A binder to this site on ribonuclease HI from an unclassified Lactobacillus faces a mixed chemical surface, where helices, strands and loops set hydrocarbon side chains among polar and charged groups. It has to cover that surface while making up for the hydrogen bonds to water that it displaces. All structures and binding effects here are computed rather than measured, and they may be mistaken.

Target sequence: MQLYTDAATTPANHQSAAGILLVEAGKQHQFKQVLPPSDNHTAEFLAAIAGFKLILDTYGPNQAVFFFTDSQVVAESVSKAYSKSFSVELKTLLHLQDQCQVVITRWIPESENHGAHQLAQQGLHLKA

Starting nanobody (VHH): QVQLVESGGGLVQAGGSLRLSCVVSGSVSSIFSIGWYRQAPGKQRELVAAIIVEVLISYVDSVKGRFTISKDNAKKTVYLQMNSLKPEDTADYFCNLELLSRDLGDVWGQGTQVTVSS

Folding the sequences together gives this model.
């Protein structure tokens, strides 16, 4: 299955939301998740965490997942299994990924993440 | 079904402390976050503190350093320790449980009133 995540954060008050797009058996499943107030990078980690928790809770362990994010911080942190600034967030994300059969994490440009981006923007306005 | 029952509210003088409790009962599956919101008269409900996926903790700026959220999994209870209380903290405090679901997953308690006198 394919997982796309993105986050949206309002700079003034750090209001945050996640967009989650799951493609499974050729079908799209769209989710909006309000997040606690977060800075931009933290919110991207929370969006990824929400996406993997959703997979595990809905489909169970041992799923093969292609994970797409437009966050360089998330993608690089996962690739290195290390983050100085986001060690707790990364550890949480890696723990969820380890329950999957296999995860391939790929960075994509924002222009290729429209679905998750729109969902994050919609989620942001639920709490405005 | 899932139920949230808050307790620990009351009247306290400024500078005082209270500890709120939220007991979770029933069958719960896909918890994303659990936390506390508050609503003062004539204002919108706002987040106070949350525990996200059991490990990540967030606070609204106005309570940082004064309030502490914690959880006791054995008792299925979430706590809000409120120290150095101010009149501005006067509100109804609600426990909230956010579920990961296609359908609406929010569960709310009935609320507990906190009144801080000057």
């Amino acid at each position: 299955m394919q997982l796309y995540t993105d986050a949206a954060t309002t700079p003034a008050n750090h209001q945050s939301a996640a967009g989650i797009l799951l493609v499974e058996a050729g079908k799209q499943h769209q989710f909006k998740q309000v997040l606690p107030p977060s800075d931009n990078h933290t919110a991207e980690f929370l969006a990824a965490i929400a996406g993997f928790k959703l997979i595990l809770d809905t489909y169970g362990p041992n799923q093969a997942v292609f994970f797409f994010t437009d966050s360089q911080v998330v993608a690089e942190s996962v690739s290195k299994a290390y983050s100085k600034s986001f060690s707790v967030e990364l550890k949480t994300l890696l723990h969820l990924q380890d329950q999957c059969q296999v995860v391939i994490t790929r960075w994509i440009p924002e222009s290729e993440n429209h679905g998750a981006h729109q969902l994050a923007q919609q989620g942001l306005h639920l709490k405005a | 079904q899932v139920q949230l029952v808050e307790s620990g509210g009351g009247l306290v003088q400024a500078g005082g402390s209270l500890r709120l409790s939220c007991v979770v009962s029933g069958s719960v599956s896909s918890i994303f976050s659990i936390g506390w919101y508050r609503q003062a008269p004539g204002k919108q409900r706002e987040l106070v503190a949350a525990i996200i996926v059991e490990v990540l903790i967030s606070y609204v700026d106005s309570v940082k350093g004064r309030f502490t959220i914690s959880k006791d999994n054995a008792k299925k209870t979430v706590y809000l320790q409120m120290n150095s209380l101010k009149p501005e903290d006067t509100a109804d405090y609600f426990c909230n449980l956010e579920l990961l679901s296609r359908d609406l997953g929010d569960v709310w308690g009935q609320g507990t009133q906190v009144t801080v006198s000057s």

Numbering runs sequentially along each chain, not by an antibody scheme. Each step alters the parent sequence, the best nanobody so far.

Q: What does E to Q at position 98, in CDR3, do?

A: It is predicted to strengthen binding and is kept. The glutamate only grazes target Q33, whereas glutamine rests against target V34, and binder L100 gains contact with target A50. A neutral amide is probably easier to bury here than a charge.

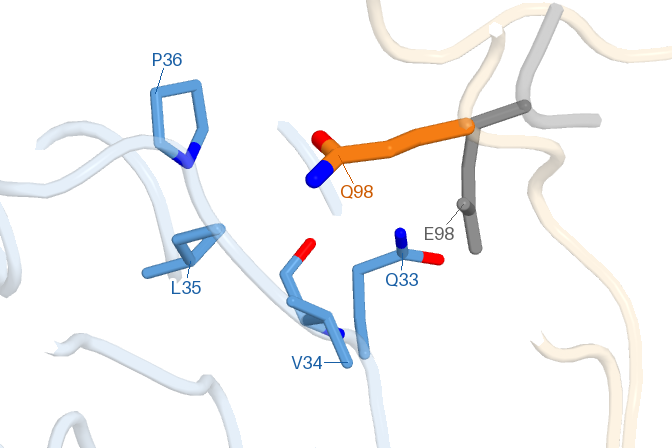
E to Q at position 98, with the old side chain gray, the new one orange, and target Q33, V34, L35 and P36 blue. The close-ups each come from a single predicted structure, whose polar contacts are dashed; the description keeps to bonds found in a majority of the models.

Q: How does L to V at position 56, in CDR2, fare?

A: The variant is predicted to bind more weakly, so leucine stays. Leucine meets target V88 and E89, while valine retains only V88, apparently for lack of reach.

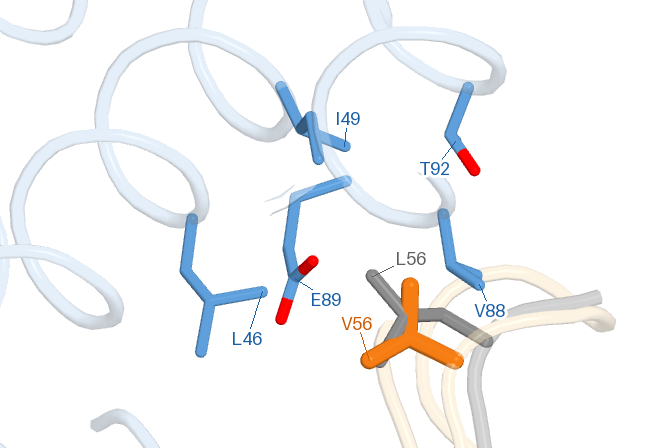
L to V at position 56, near target V88, E89 and T92.

Q: What follows from F to L at position 32, in CDR1?

A: This change is predicted to be strongly deleterious and is dropped. The phenylalanine lies against target Q33, L35 and A50, but the variant cannot be placed reliably on the target. This parent sequence may depend on the ring's broad surface.

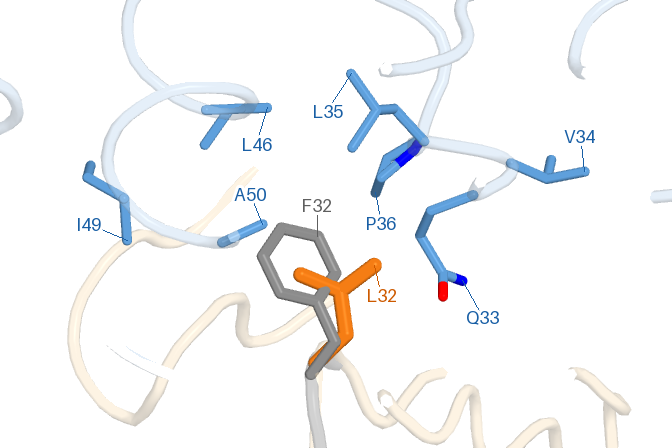
F to L at position 32, near target Q33, L35 and A50.

Q: What about D to Q at position 106, in CDR3?

A: It is predicted to be beneficial and joins the parent sequence. Contact shifts from target A128 to V34, plausibly because a longer, uncharged side chain suits valine. Elsewhere, binder F32, Y37 and Q98 pick up target L46, P37 and L35, respectively.

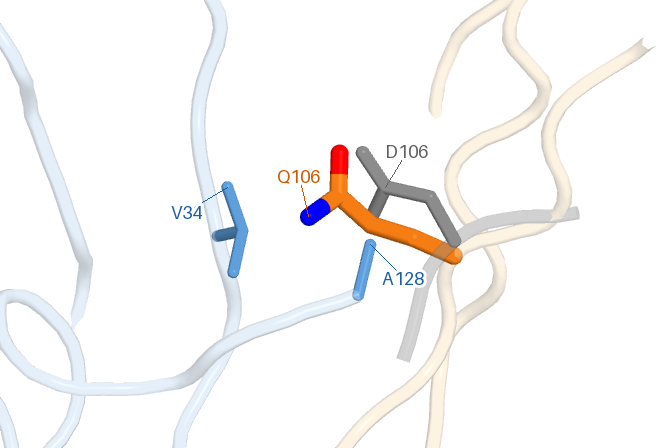
D to Q at position 106, with target V34 and A128.

Q: What is the effect of L to M at position 56?

A: The nanobody is predicted to bind more tightly, and methionine is carried forward. It keeps target V88 and E89 and adds L46. Its long, flexible chain seems suited to bridging these helical residues.

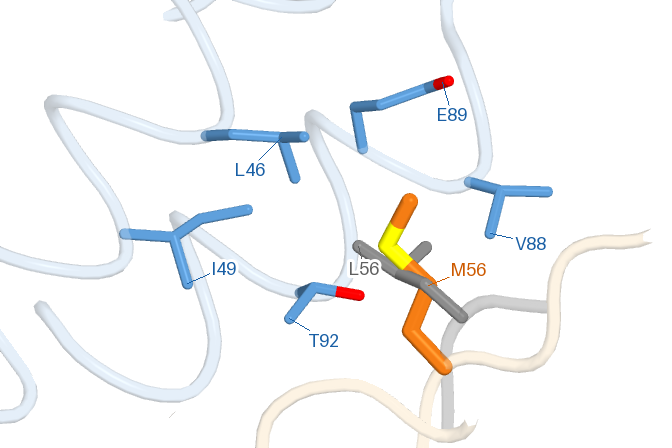
L to M at position 56, near target L46, V88 and E89.

Q: How does I to E at position 52, in CDR2, fare?

A: It is predicted to weaken binding greatly and is discarded. Isoleucine covers target P36 and L46, whereas the variant has no dependable modelled complex. Burying a carboxylate against these nonpolar residues would likely be costly.

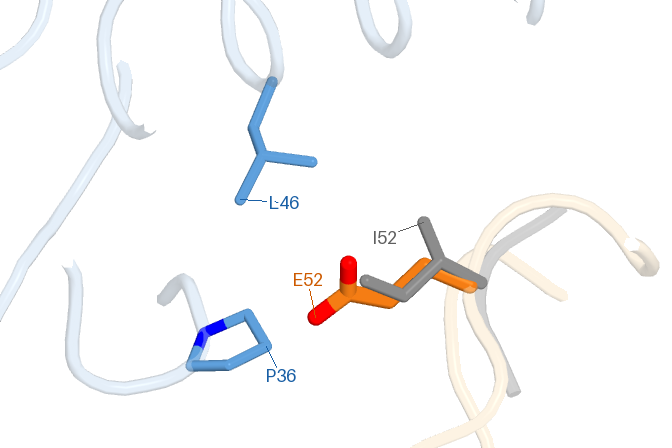
I to E at position 52, beside target P36 and L46.

Q: What happens with S to F at position 33 in CDR1, together with L to Y at positions 100 and 104 in CDR3?

A: The combination is predicted to be highly deleterious and is not kept. In the parent sequence, S33 brushes target P36, L100 meets target Q33, A50, K53 and L54, and L104 meets target Q33, V34 and L126. The variant's placement is uncertain. The added rings may crowd the interface, but this step cannot single one out.

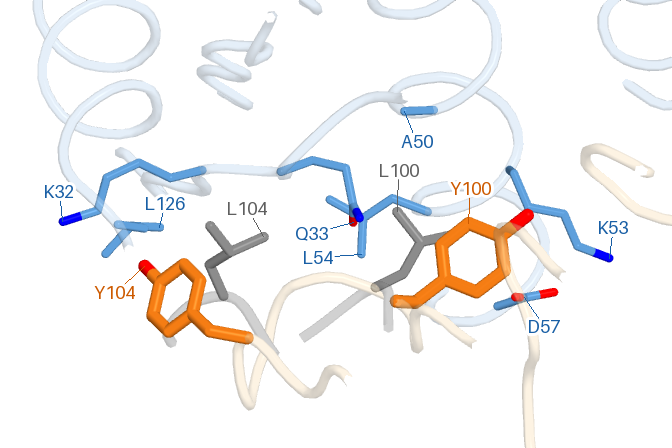
L to Y at positions 100 and 104, near target Q33, A50, K53, L54 and L126.

Q: What does F to N at position 32 do?

A: The variant is predicted to bind much more weakly, so phenylalanine remains. The ring now touches target Q33, L35, P36, L46, I49 and A50. Asparagine yields no trustworthy binding geometry, and its small polar amide is presumably a poor match for this mostly nonpolar patch.

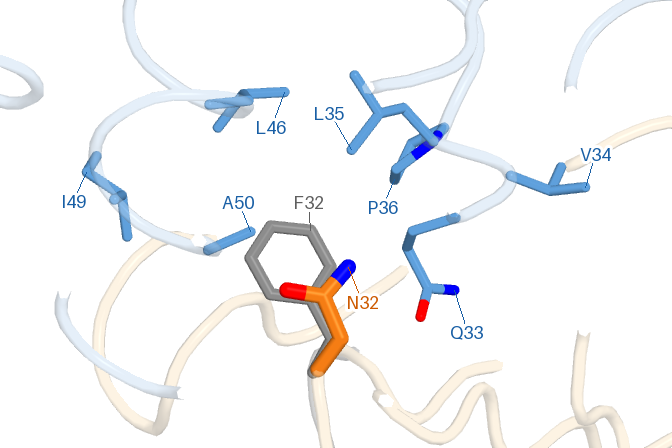
F to N at position 32, near target L35, P36, L46, I49 and A50.

Q: What about I to F at position 52?

A: A large loss of binding strength is predicted, and isoleucine stays. Phenylalanine keeps target P36 but loses L46. Binder Y37 and Q106 also part from target P37 and V34, and binder L99 loses its backbone hydrogen bond to target Q33. Shape seems to matter here as well as hydrophobicity.

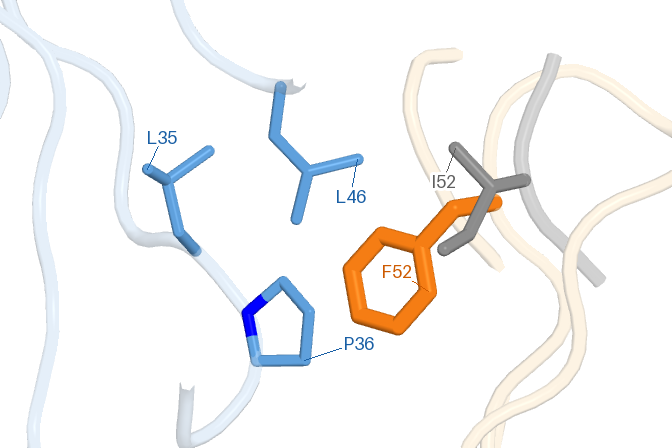
I to F at position 52, with target L35, P36 and L46.

Q: What follows from V to I at position 55, in CDR2?

A: This change is predicted to strengthen binding and is retained. Valine hardly reaches target T92, while isoleucine settles against target H95. The extra carbon probably closes a gap to the helix.

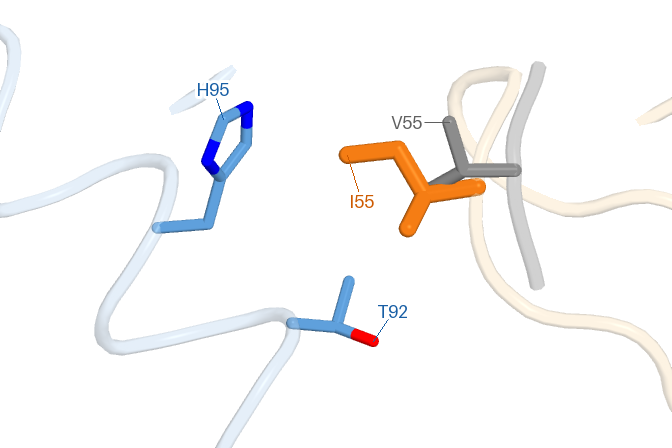
V to I at position 55, beside target T92 and H95.

Q: How does D to Q at position 103, in CDR3, fare?

A: It is predicted to be neutral, so the parent sequence stands. Neither residue makes lasting contact with the target, which may be why removing the charge matters little.

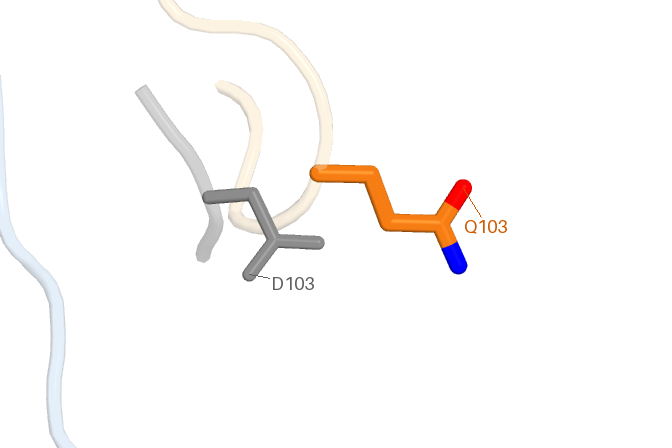
D to Q at position 103, with no target residue near enough to show.

Q: What is the effect of L to Q at position 100?

A: Predicted binding is about the same, and leucine stays. Leucine contacts target A50, K53 and L54. Glutamine keeps the latter two, adds target Q33, and hydrogen-bonds to Q33 and the A50 backbone. However, binder F32 loses target L46, and the hydrogen bonds from the binder's L99 backbone and R102 to target Q33 and H29 disappear. Gains and losses appear to cancel.

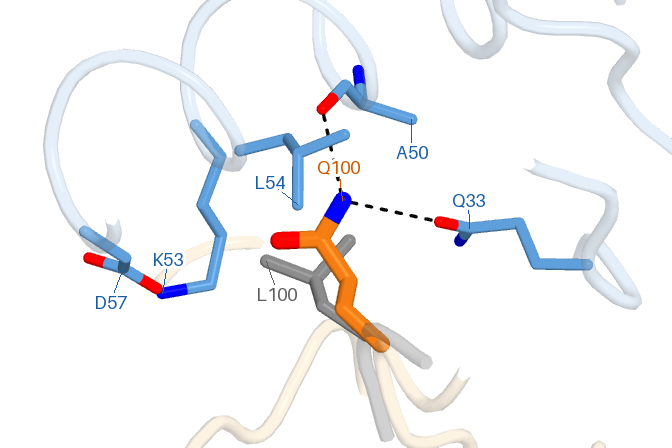
L to Q at position 100, near target Q33, A50, K53 and L54.

Q: What does S to F at position 33 do alone?

A: It is predicted to weaken binding and is dropped. The ring presses on target P36, which serine only skims, but binder F32 loses target P36, L46 and I49. The new contact seems to come at its neighbour's expense.

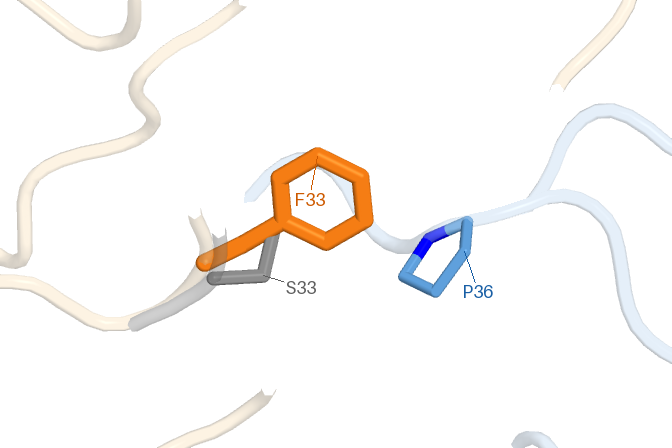
S to F at position 33, beside target P36.

Q: And S to N at position 33?

A: This variant is predicted to bind more weakly, so serine remains. Asparagine likewise only skims target P36, and binder F32 loses its contact with that proline. Even modest extra bulk may disturb the loop.

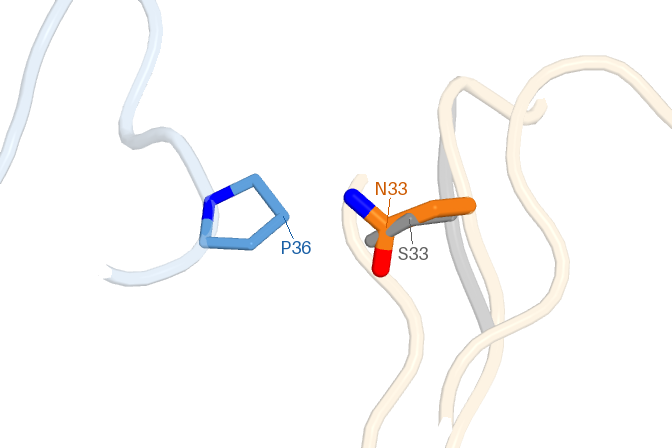
S to N at position 33, beside target P36.

Q: What about S to T at position 101, in CDR3?

A: The change is predicted to be neutral and is not adopted. Both residues make only glancing contact with target F31, K32 and Q33, so the added methyl apparently finds little to cover.

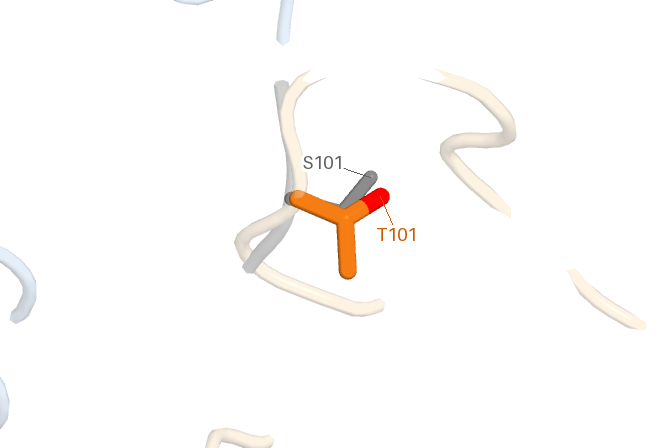
S to T at position 101, with no target residue close enough to draw.

Q: What happens with F to L at position 32, S to K at position 58 in CDR2, and L to I at position 99 in CDR3 together?

A: The nanobody is predicted to bind more tightly, and all three changes are kept. Binder L32 retains target Q33 and A50 but gives up L35, P36, L46 and I49. Binder K58 grazes target P37 and S38, where serine had no lasting contact, and I99 preserves the backbone hydrogen bond to target Q33. These contacts do not explain the gain. Leucine alone at position 32 is predicted to be strongly deleterious in an earlier parent sequence, so its effect seems to depend on the accompanying or intervening changes.

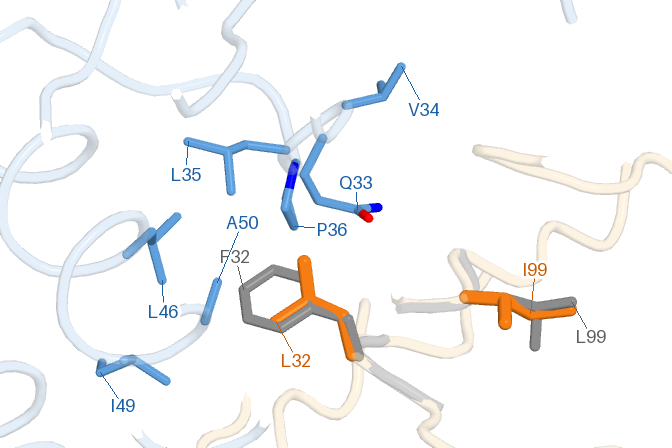
F to L at position 32 and L to I at position 99, near target Q33, V34, L35 and A50.

That step gives the best design overall, with a confidently modelled interface and far tighter predicted binding than the start. It carries L32, I55, M56, K58, Q98, I99 and Q106.

Final sequence: QVQLVESGGGLVQAGGSLRLSCVVSGSVSSILSIGWYRQAPGKQRELVAAIIVEIMIKYVDSVKGRFTISKDNAKKTVYLQMNSLKPEDTADYFCNLQILSRDLGQVWGQGTQVTVSS

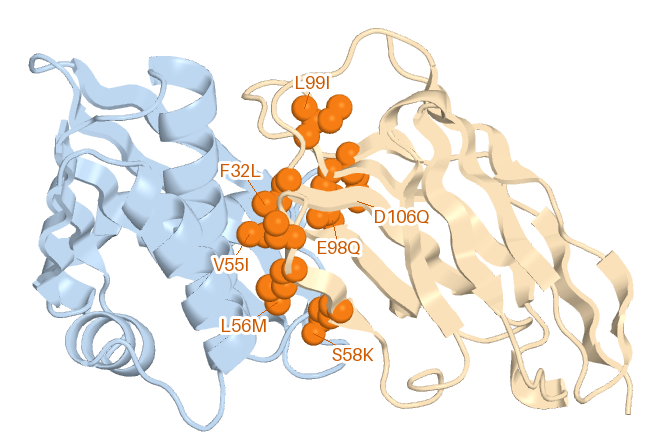
The final complex, with the target pale blue, the binder pale orange, and side chains that differ from the start as orange spheres.

For this target, the predictions favor closely fitted nonpolar side chains in CDR2: I52 on target P36 and L46, V53 on target I49 and K53, I55 on target H95, and a long M56 across target L46, V88, E89 and T92. Binder L32 and L100 cover target Q33 and A50, while framework Y37 and L47 meet target P37. Neutral glutamines are preferred to acids at binder positions 98 and 106. Hydrogen bonds link binder S30, the I99 backbone and R102 to target D57, Q33 and H29, respectively.

The predictions disfavor an acid or an aromatic ring at binder position 52, a short side chain at 56, added bulk at 33 and a small polar residue at 32. Position 32 appears to need a hydrophobic side chain, with leucine supported only in the final combination.